Stepwise changes to a nanobody against a FAS1-like dehydratase domain

The target was a FAS1-like dehydratase domain-containing protein from Roseovarius indicus, possibly one domain of it.

Target sequence: MKVGDVLDRWEGVAEPGKVAEFERAVHRPEKSDVLPPTFLVVLGASFVERLVTEILPVDRTRVVHGEQSYQWLAEVRAGARLQAEAVLADMSEKAGRNGTLRFFTVEITWSSEGRPVCRDRSVVIERVPE

Starting nanobody, numbered sequentially along the chain: EVQLVESGGGLVQPGGSLRLSCAASGGLIFFSEIGWFRQAPGKEREFVAAIFSLLGDTAYADSVKGRFTISADNSKNTAYLQMNSLKPEDTAVYYCAKMLLGTPTDWGQGTLVTVSS

In silico complex, binder last:
């Protein structure tokens, strides 16, 4: 596994019923046909959790979250088709107090109708004992 | 499957304070809604507080608002419940839980808080 590798892809539809269920769960009712940005944030979080569990070469019991950032490129309509591509944007190691810290940067590009709508960047850190 | 381990319970006098911890492993609490619930003897488990660090959200039951504060330290993968101005009616076993869409899916073992003279 090396920097630049595509880790996984996902495709789906932001179904209006699922968007409504999400809005109720987070207590933020939306009366617009615009997909709430928080919907993509939560989908991205689920995607990263799966990558840590199934794809990244890490012990998930030793992983913590480092950094999170988002770049919002366009609005998305509720009901739009979505694509996501996760890549390993960076990987590094650093000596820690009780072993090695391994840093993995995952970048997810969310697209709709062939155009990027959001870039979602997560840094996760594995603490590897001596 | 995420593992959650609560700690910090004990005996305290009315008006006192305690800080509960919920240490998580096997999942990242930054990406999850983490809640505290409590169960007094003979009663149903009730919601106390929740934090969703990714969304910057917190919520509190009316009975604890202004007295309890939920927080998280992502570098330790640990959530906290700071309990101030404790009352005898706060006596319960306190549980932390990972939640999905407001519904608990994984529970810790619980930690006992007793508020008594």
């Amino acid at each position: 596994m090396k920097v630049g590798d595509v880790l996984d892809r996902w495709e789906g539809v932001a179904e209006p019923g699922k968007v409504a269920e999400f809005e109720r769960a987070v207590h933020r009712p939306e009366k617009s046909d615009v997909l709430p940005p928080t919907f993509l944030v939560v989908l991205g979080a689920s995607f990263v959790e799966r990558l840590v569990t199934e794809i990244l070469p890490v012990d998930r019991t030793r992983v913590v979250h480092g950094e999170q950032s988002y770049q919002w490129l366009a609005e998305v309509r509720a009901g739009a088709r979505l694509q996501a591509e996760a890549v390993l944007a960076d990987m590094s190691e650093k000596a820690g107090r009780n072993g090695t810290l391994r840093f993995f940067t995952v970048e997810i590009t969310w697209s709709s109708e062939g155009r990027p709508v959001c870039r979602d960047r997560s840094v996760v850190i594995e603490r590897v004992p001596e | 499957e995420v593992q959650l381990v609560e700690s910090g319970g004990g005996l305290v006098q009315p008006g006192g304070s305690l800080r509960l911890s919920c240490a998580a492993s096997g999942g990242l609490i930054f990406f999850s809604e983490i809640g505290w619930f409590r169960q007094a003897p003979g009663k149903e488990r009730e919601f106390v507080a929740a934090i969703f660090s990714l969304l910057g959200d917190t919520a509190y039951a009316d009975s604890v608002k202004g007295r309890f504060t939920i927080s998280a330290d992502n570098s330790k993968n640990t959530a906290y419940l700071q309990m101030n101005s404790l009352k005898p009616e706060d006596t319960a076993v306190y549980y932390c839980a990972k939640m999905l869409l407001g519904t608990p899916t994984d529970w810790g073992q619980g930690t006992l808080v007793t508020v008594s003279s």

All structures were computed, so every effect on binding is a prediction rather than a measurement.

Step 1 made G27L+L28F+F31L in the binder's CDR1. Gly27 had grazed target Glu49 and Arg60. Leu28 had rested on target Glu49, Val63 and Val64, with a backbone hydrogen bond to Glu49, and Phe31 had covered target Ala45, Val48, Glu49, His65 and Gln68. The set was predicted to destabilize the complex severely. No reliable pose emerged, and no single change could be blamed.

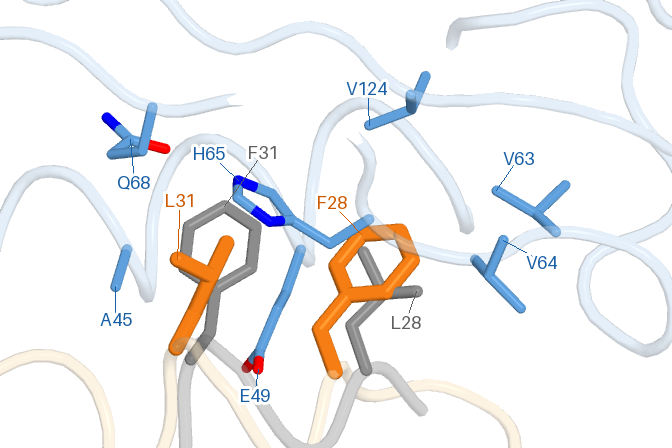
L28F and F31L near target Glu49, Val63 and His65, with old side chains gray, new ones orange and target residues blue. Each close-up shows one of several predicted models, with close polar atoms joined by dashes; a bond that most other predictions lack is treated as absent in the text.

Step 2 tried F31G alone on the starting design, removing the ring that lay between the target helix bearing Ala45 and the strand bearing His65. A large destabilization was predicted. The binder had no dependable placement, probably because glycine left a broad, partly hydrophobic surface uncovered.

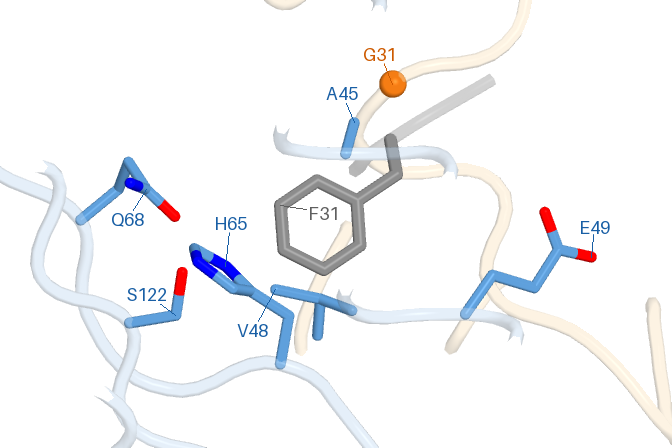
F31G with target Ala45, Val48, Glu49 and His65.

Step 3 combined L54V+M99L. Binder Leu54, in CDR2, had packed against target Val41 and Tyr70, while Met99 in CDR3 had no consistent contact. The pair was predicted to stabilize the complex and became the running best. Val54 kept Val41 but lost Tyr70, and Leu99 had no consistent contact either, so the contacts did not explain the gain.

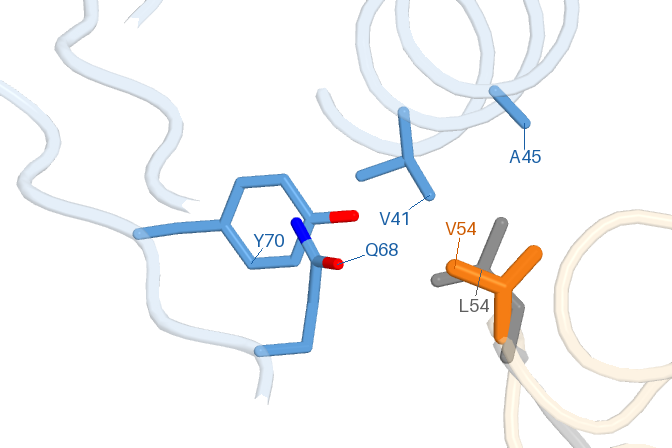
L54V with target Val41 and Tyr70.

In step 4, F30V replaced a binder CDR1 ring that had lain against target His65 and Gln68. This was predicted to destabilize the complex greatly relative to the new running best. The pose became uncertain, perhaps because valine lacks the reach and flat face to cover those strand residues.

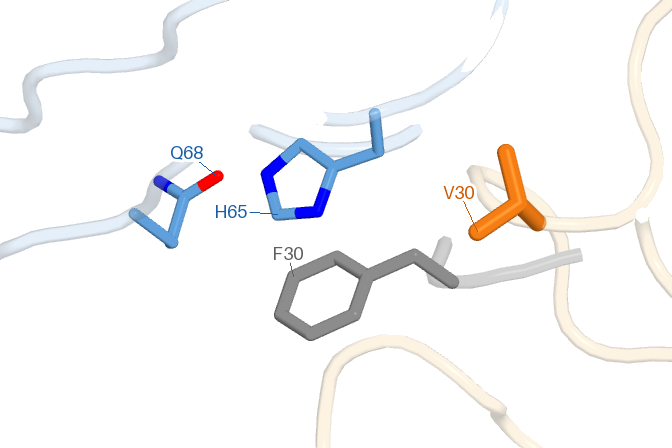
F30V with target His65 and Gln68.

Step 5 applied S32Q+F52I+L55F. Binder Ser32 had hydrogen-bonded to target Glu49. In CDR2, Phe52 had touched target Val42, and Leu55 had nestled against target Thr38, Val41 and Val42. The prediction was a much less stable complex, with no trustworthy pose. Reshaping two side chains on one hydrophobic helix may have spoiled the fit, though the Ser32 change could also have contributed.

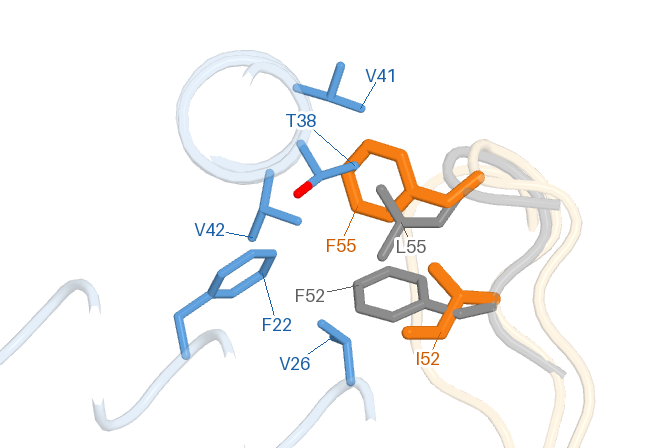
L55F and F52I, overlaid on the earlier pose, with target Thr38, Val41 and Val42.

Step 6 tested F52L, changing only the binder ring that met target Val42. It was predicted to destabilize the complex strongly. Leu52 found no lasting contact, binder Gly26 lost its backbone hydrogen bond to target Arg60, and binder Phe31 came off target Glu49. The ring therefore seemed to help seat the whole nanobody in a way that hydrophobicity alone could not.

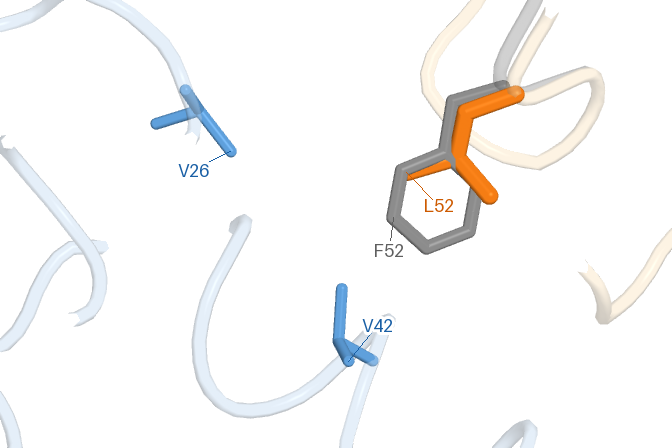
F52L with target Val26 and Val42.

Step 7 introduced L28D+D57E+L101Y. Binder Leu28 had packed on target Val63 and Val64, its backbone bonded to Glu49. Asp57 in CDR2 had formed a salt bridge with target Arg28, and Leu101 in CDR3 had brushed target Glu21 and Phe22. Predicted stability fell sharply, and no clear binding mode remained. A carboxylate among valines and near Glu49 was a plausible cause, but was not tested alone.

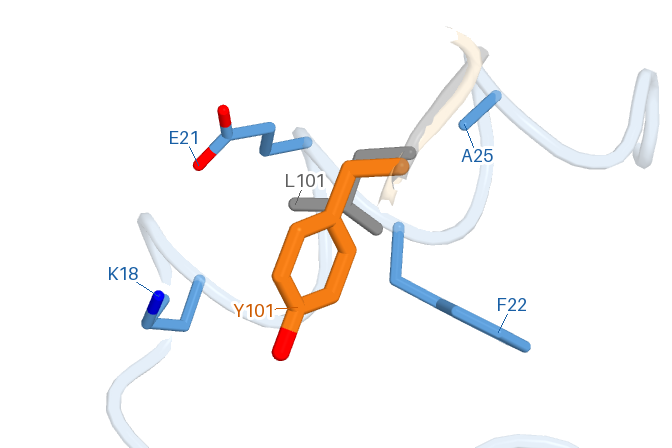
L101Y, overlaid on the earlier pose, with target Glu21, Phe22 and Ala25.

Step 8 brought in G26H+L28I+D57I. The backbone of binder Gly26, in CDR1, had bonded to target Arg60, Leu28 had met target Glu49, Val63 and Val64, and Asp57 had paired with target Arg28. Together they were predicted to stabilize the complex, and all were carried into the running best. His26 packed against target Arg60 and Thr61. Ile28 kept the backbone bond to Glu49 and lay on Val63 and His65. Ile57 only skimmed target Val26 and Arg28, and binder Phe31 lost target Gln68. Isoleucine may have fitted the strand better, although credit could not be assigned. The salt bridge was evidently dispensable in this combination.

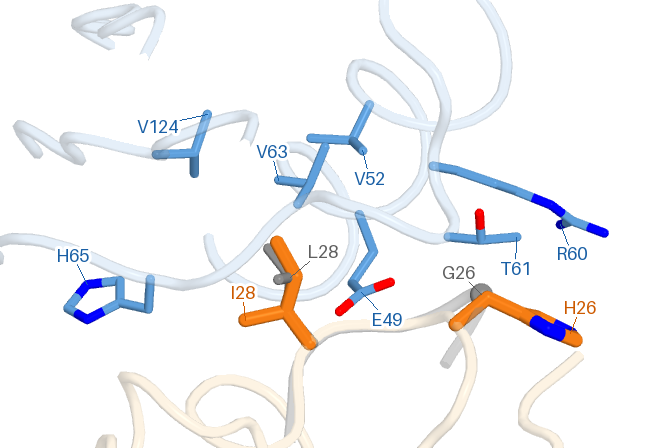
L28I and G26H with target Glu49, Arg60, Thr61, Val63 and His65.

Step 9 was F31L+L55V+G102W. Binder Phe31 had covered target Ala45, Val48, Glu49 and His65, Leu55 had sat on target Thr38, Val41 and Val42, and Gly102 in CDR3 had just reached target Ala25. These changes were predicted to leave the complex far less stable than the running best. No convincing pose formed. Shrinking two packing residues or adding a bulky indole could each have been responsible.

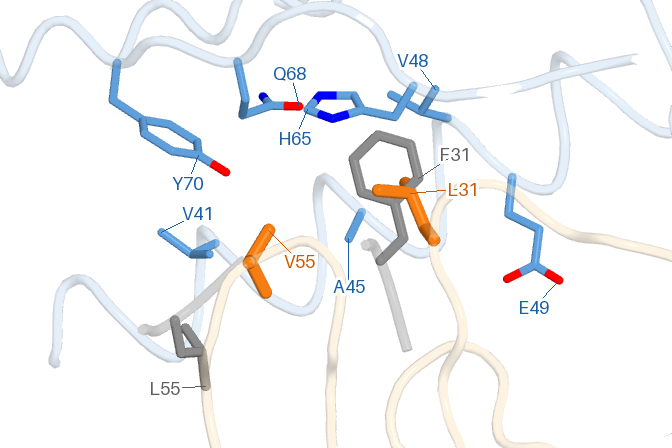
F31L and L55V with target Val41, Ala45, Val48 and His65.

Step 10 paired I28S+L101A. Binder Ile28 had engaged target Glu49, Val63 and His65, and Leu101 had leaned on target Glu21, Phe22 and Ala25. Heavy destabilization was predicted, with the binder's position unresolved. Both changes removed hydrophobic bulk, which probably cost packing at one site or both.

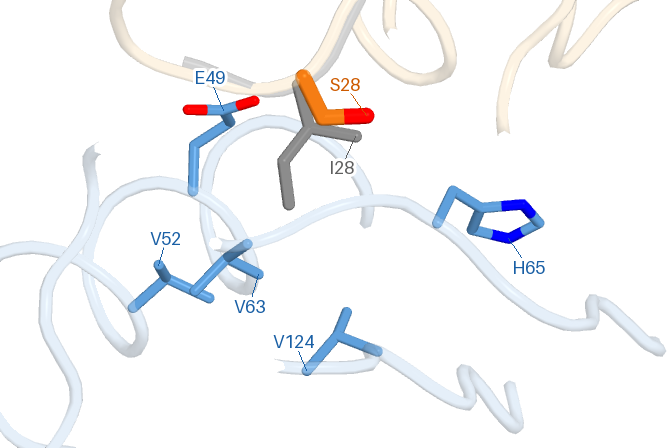
I28S, overlaid on the earlier pose, with target Glu49, Val63 and His65.

Step 11 made H26V+G102Y. Binder His26 had rested against target Arg60 and Thr61, while Gly102 had made only glancing contact with target Ala25. The pair was predicted to destabilize the complex greatly, and it yielded no credible pose. A branched residue might have strained CDR1, or tyrosine might have been too large at 102.

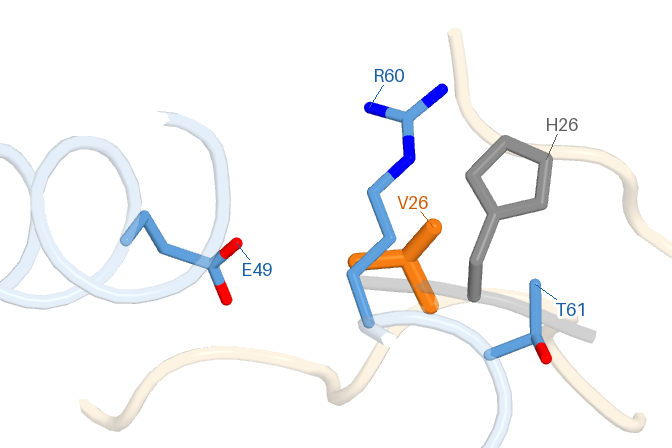
H26V, overlaid on the earlier pose, with target Glu49, Arg60 and Thr61.

Step 12 tried S32N at a binder CDR1 position that by now had no steady target contact. It was predicted to destabilize the complex by a wide margin. Asn32 hardly reached target Ala45. Binder Lys98 gained a salt bridge to target Glu49, and Leu101 gained target Lys18 and Phe39. However, binder Ile28 lost its backbone bond to Glu49, Phe30 left target Gln68, and Phe31 left Glu49. The larger side chain probably displaced CDR1, and the new contacts did not compensate.

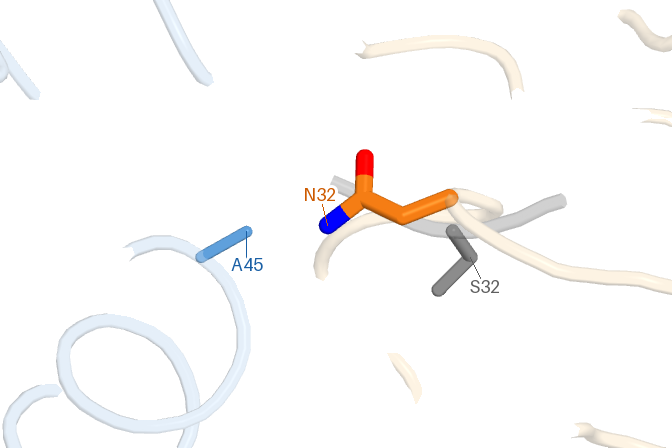
S32N with target Ala45.

In step 13, F30H put a smaller, polar ring where binder Phe30 had met target His65 and Gln68. The complex was predicted to be much less stable, and no reliable placement was found. Taken with the valine result, this suggested a need for a ring that was both large and nonpolar.

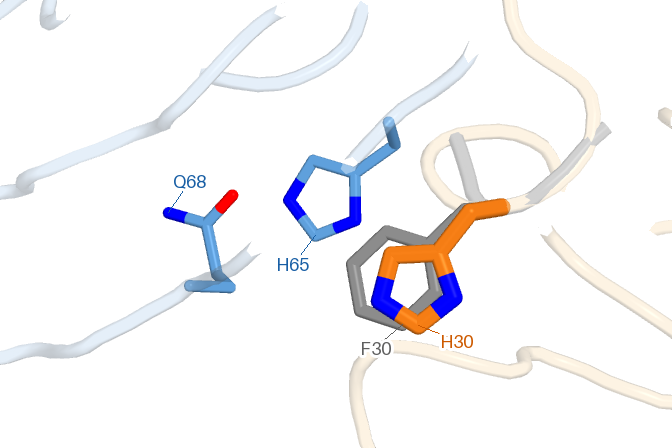
F30H with target His65 and Gln68.

Step 14 made H26G, removing the binder side chain that lay on target Arg60 and Thr61. This reversion was predicted to stabilize the complex and became the running best. Gly26 regained the backbone hydrogen bond to Arg60, perhaps because its flexibility let the loop approach properly. The gain in step 8 thus probably came from the changes at 28, 57 or both.

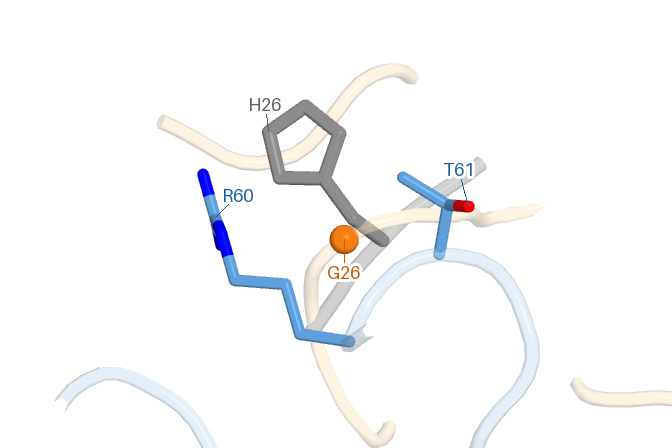
H26G with target Arg60 and Thr61.

Step 15 combined F30R+F52I, replacing the binder rings that had touched target His65 and Gln68, and target Val42, respectively. A major destabilization was predicted. The pose was poorly defined, consistent with the earlier losses on replacing either phenylalanine alone.

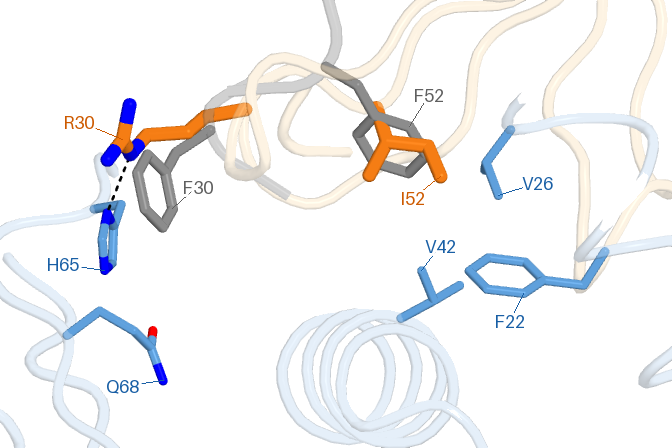
F30R and F52I with target Val42, His65 and Gln68.

Step 16 applied I28L+F31Y. Binder Ile28 had contacted target Glu49, Val63 and His65, and Phe31 had covered target Ala45, Val48, Glu49 and His65. The pair was predicted to destabilize the complex substantially. Leu28 kept the backbone bond to Glu49 and packed on Val63 and Val64. Tyr31 kept the ring's contacts and added hydrogen bonds to target Gln68 and Ser122. Burying a hydroxyl may have cost more than those bonds returned, but the change at 28 could have shared the blame.

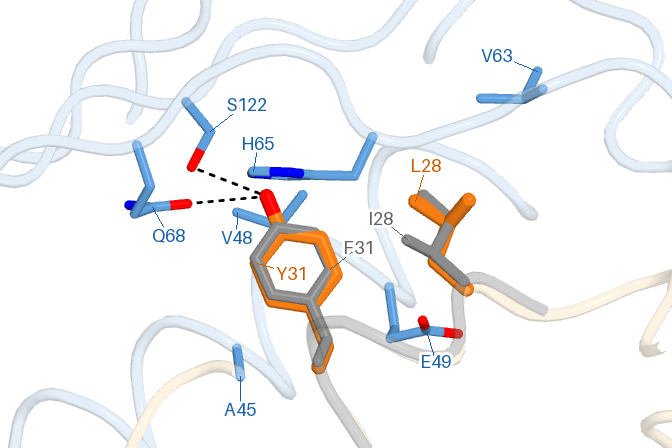
F31Y and I28L with target Glu49, Val63, His65, Gln68 and Ser122.

The best design overall came from step 14 and carried L28I+L54V+D57I+M99L. It was predicted to form a far more stable complex than the start, with a confidently modelled interface.

Final sequence: EVQLVESGGGLVQPGGSLRLSCAASGGIIFFSEIGWFRQAPGKEREFVAAIFSVLGITAYADSVKGRFTISADNSKNTAYLQMNSLKPEDTAVYYCAKLLLGTPTDWGQGTLVTVSS

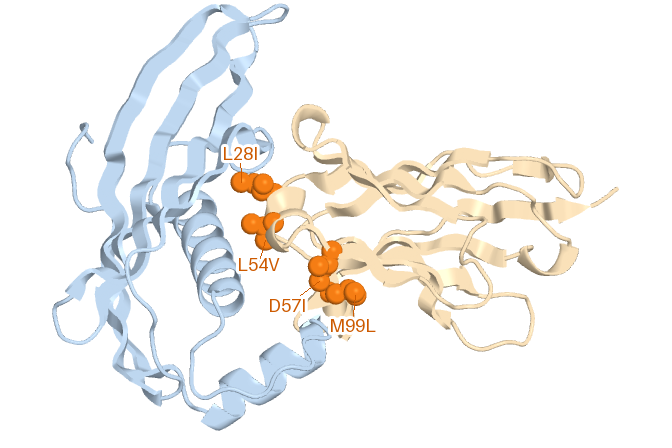
The final complex, with the target pale blue, the binder pale orange and side chains that differ from the start as orange spheres.

Overall, the predictions favored hydrophobic packing by CDR1 and CDR2. Binder positions 30, 31 and 52 were best as phenylalanine, respectively over target His65 and Gln68, the patch around Ala45 and Val48, and Val42. Aliphatic residues completed the interface, although their changes were tested only in groups: binder Ile28 on target Val63 and His65, Val54 and Leu55 on the Val41 helix, and Leu101 on Phe22 and Ala25. Backbone hydrogen bonds linked binder Glu1 and Gly26 to target Arg60, Ile28 to Glu49, and framework Ser75 to Arg127.

The predictions also favored glycine at binder position 26 and the small serine at 32, and did not require an acid at 57. They argued against shrinking the three phenylalanines or making them more polar and, less certainly, against polar residues at 28 or bulky ones at 102. Added hydrogen bonds or salt bridges did not by themselves signal a better design.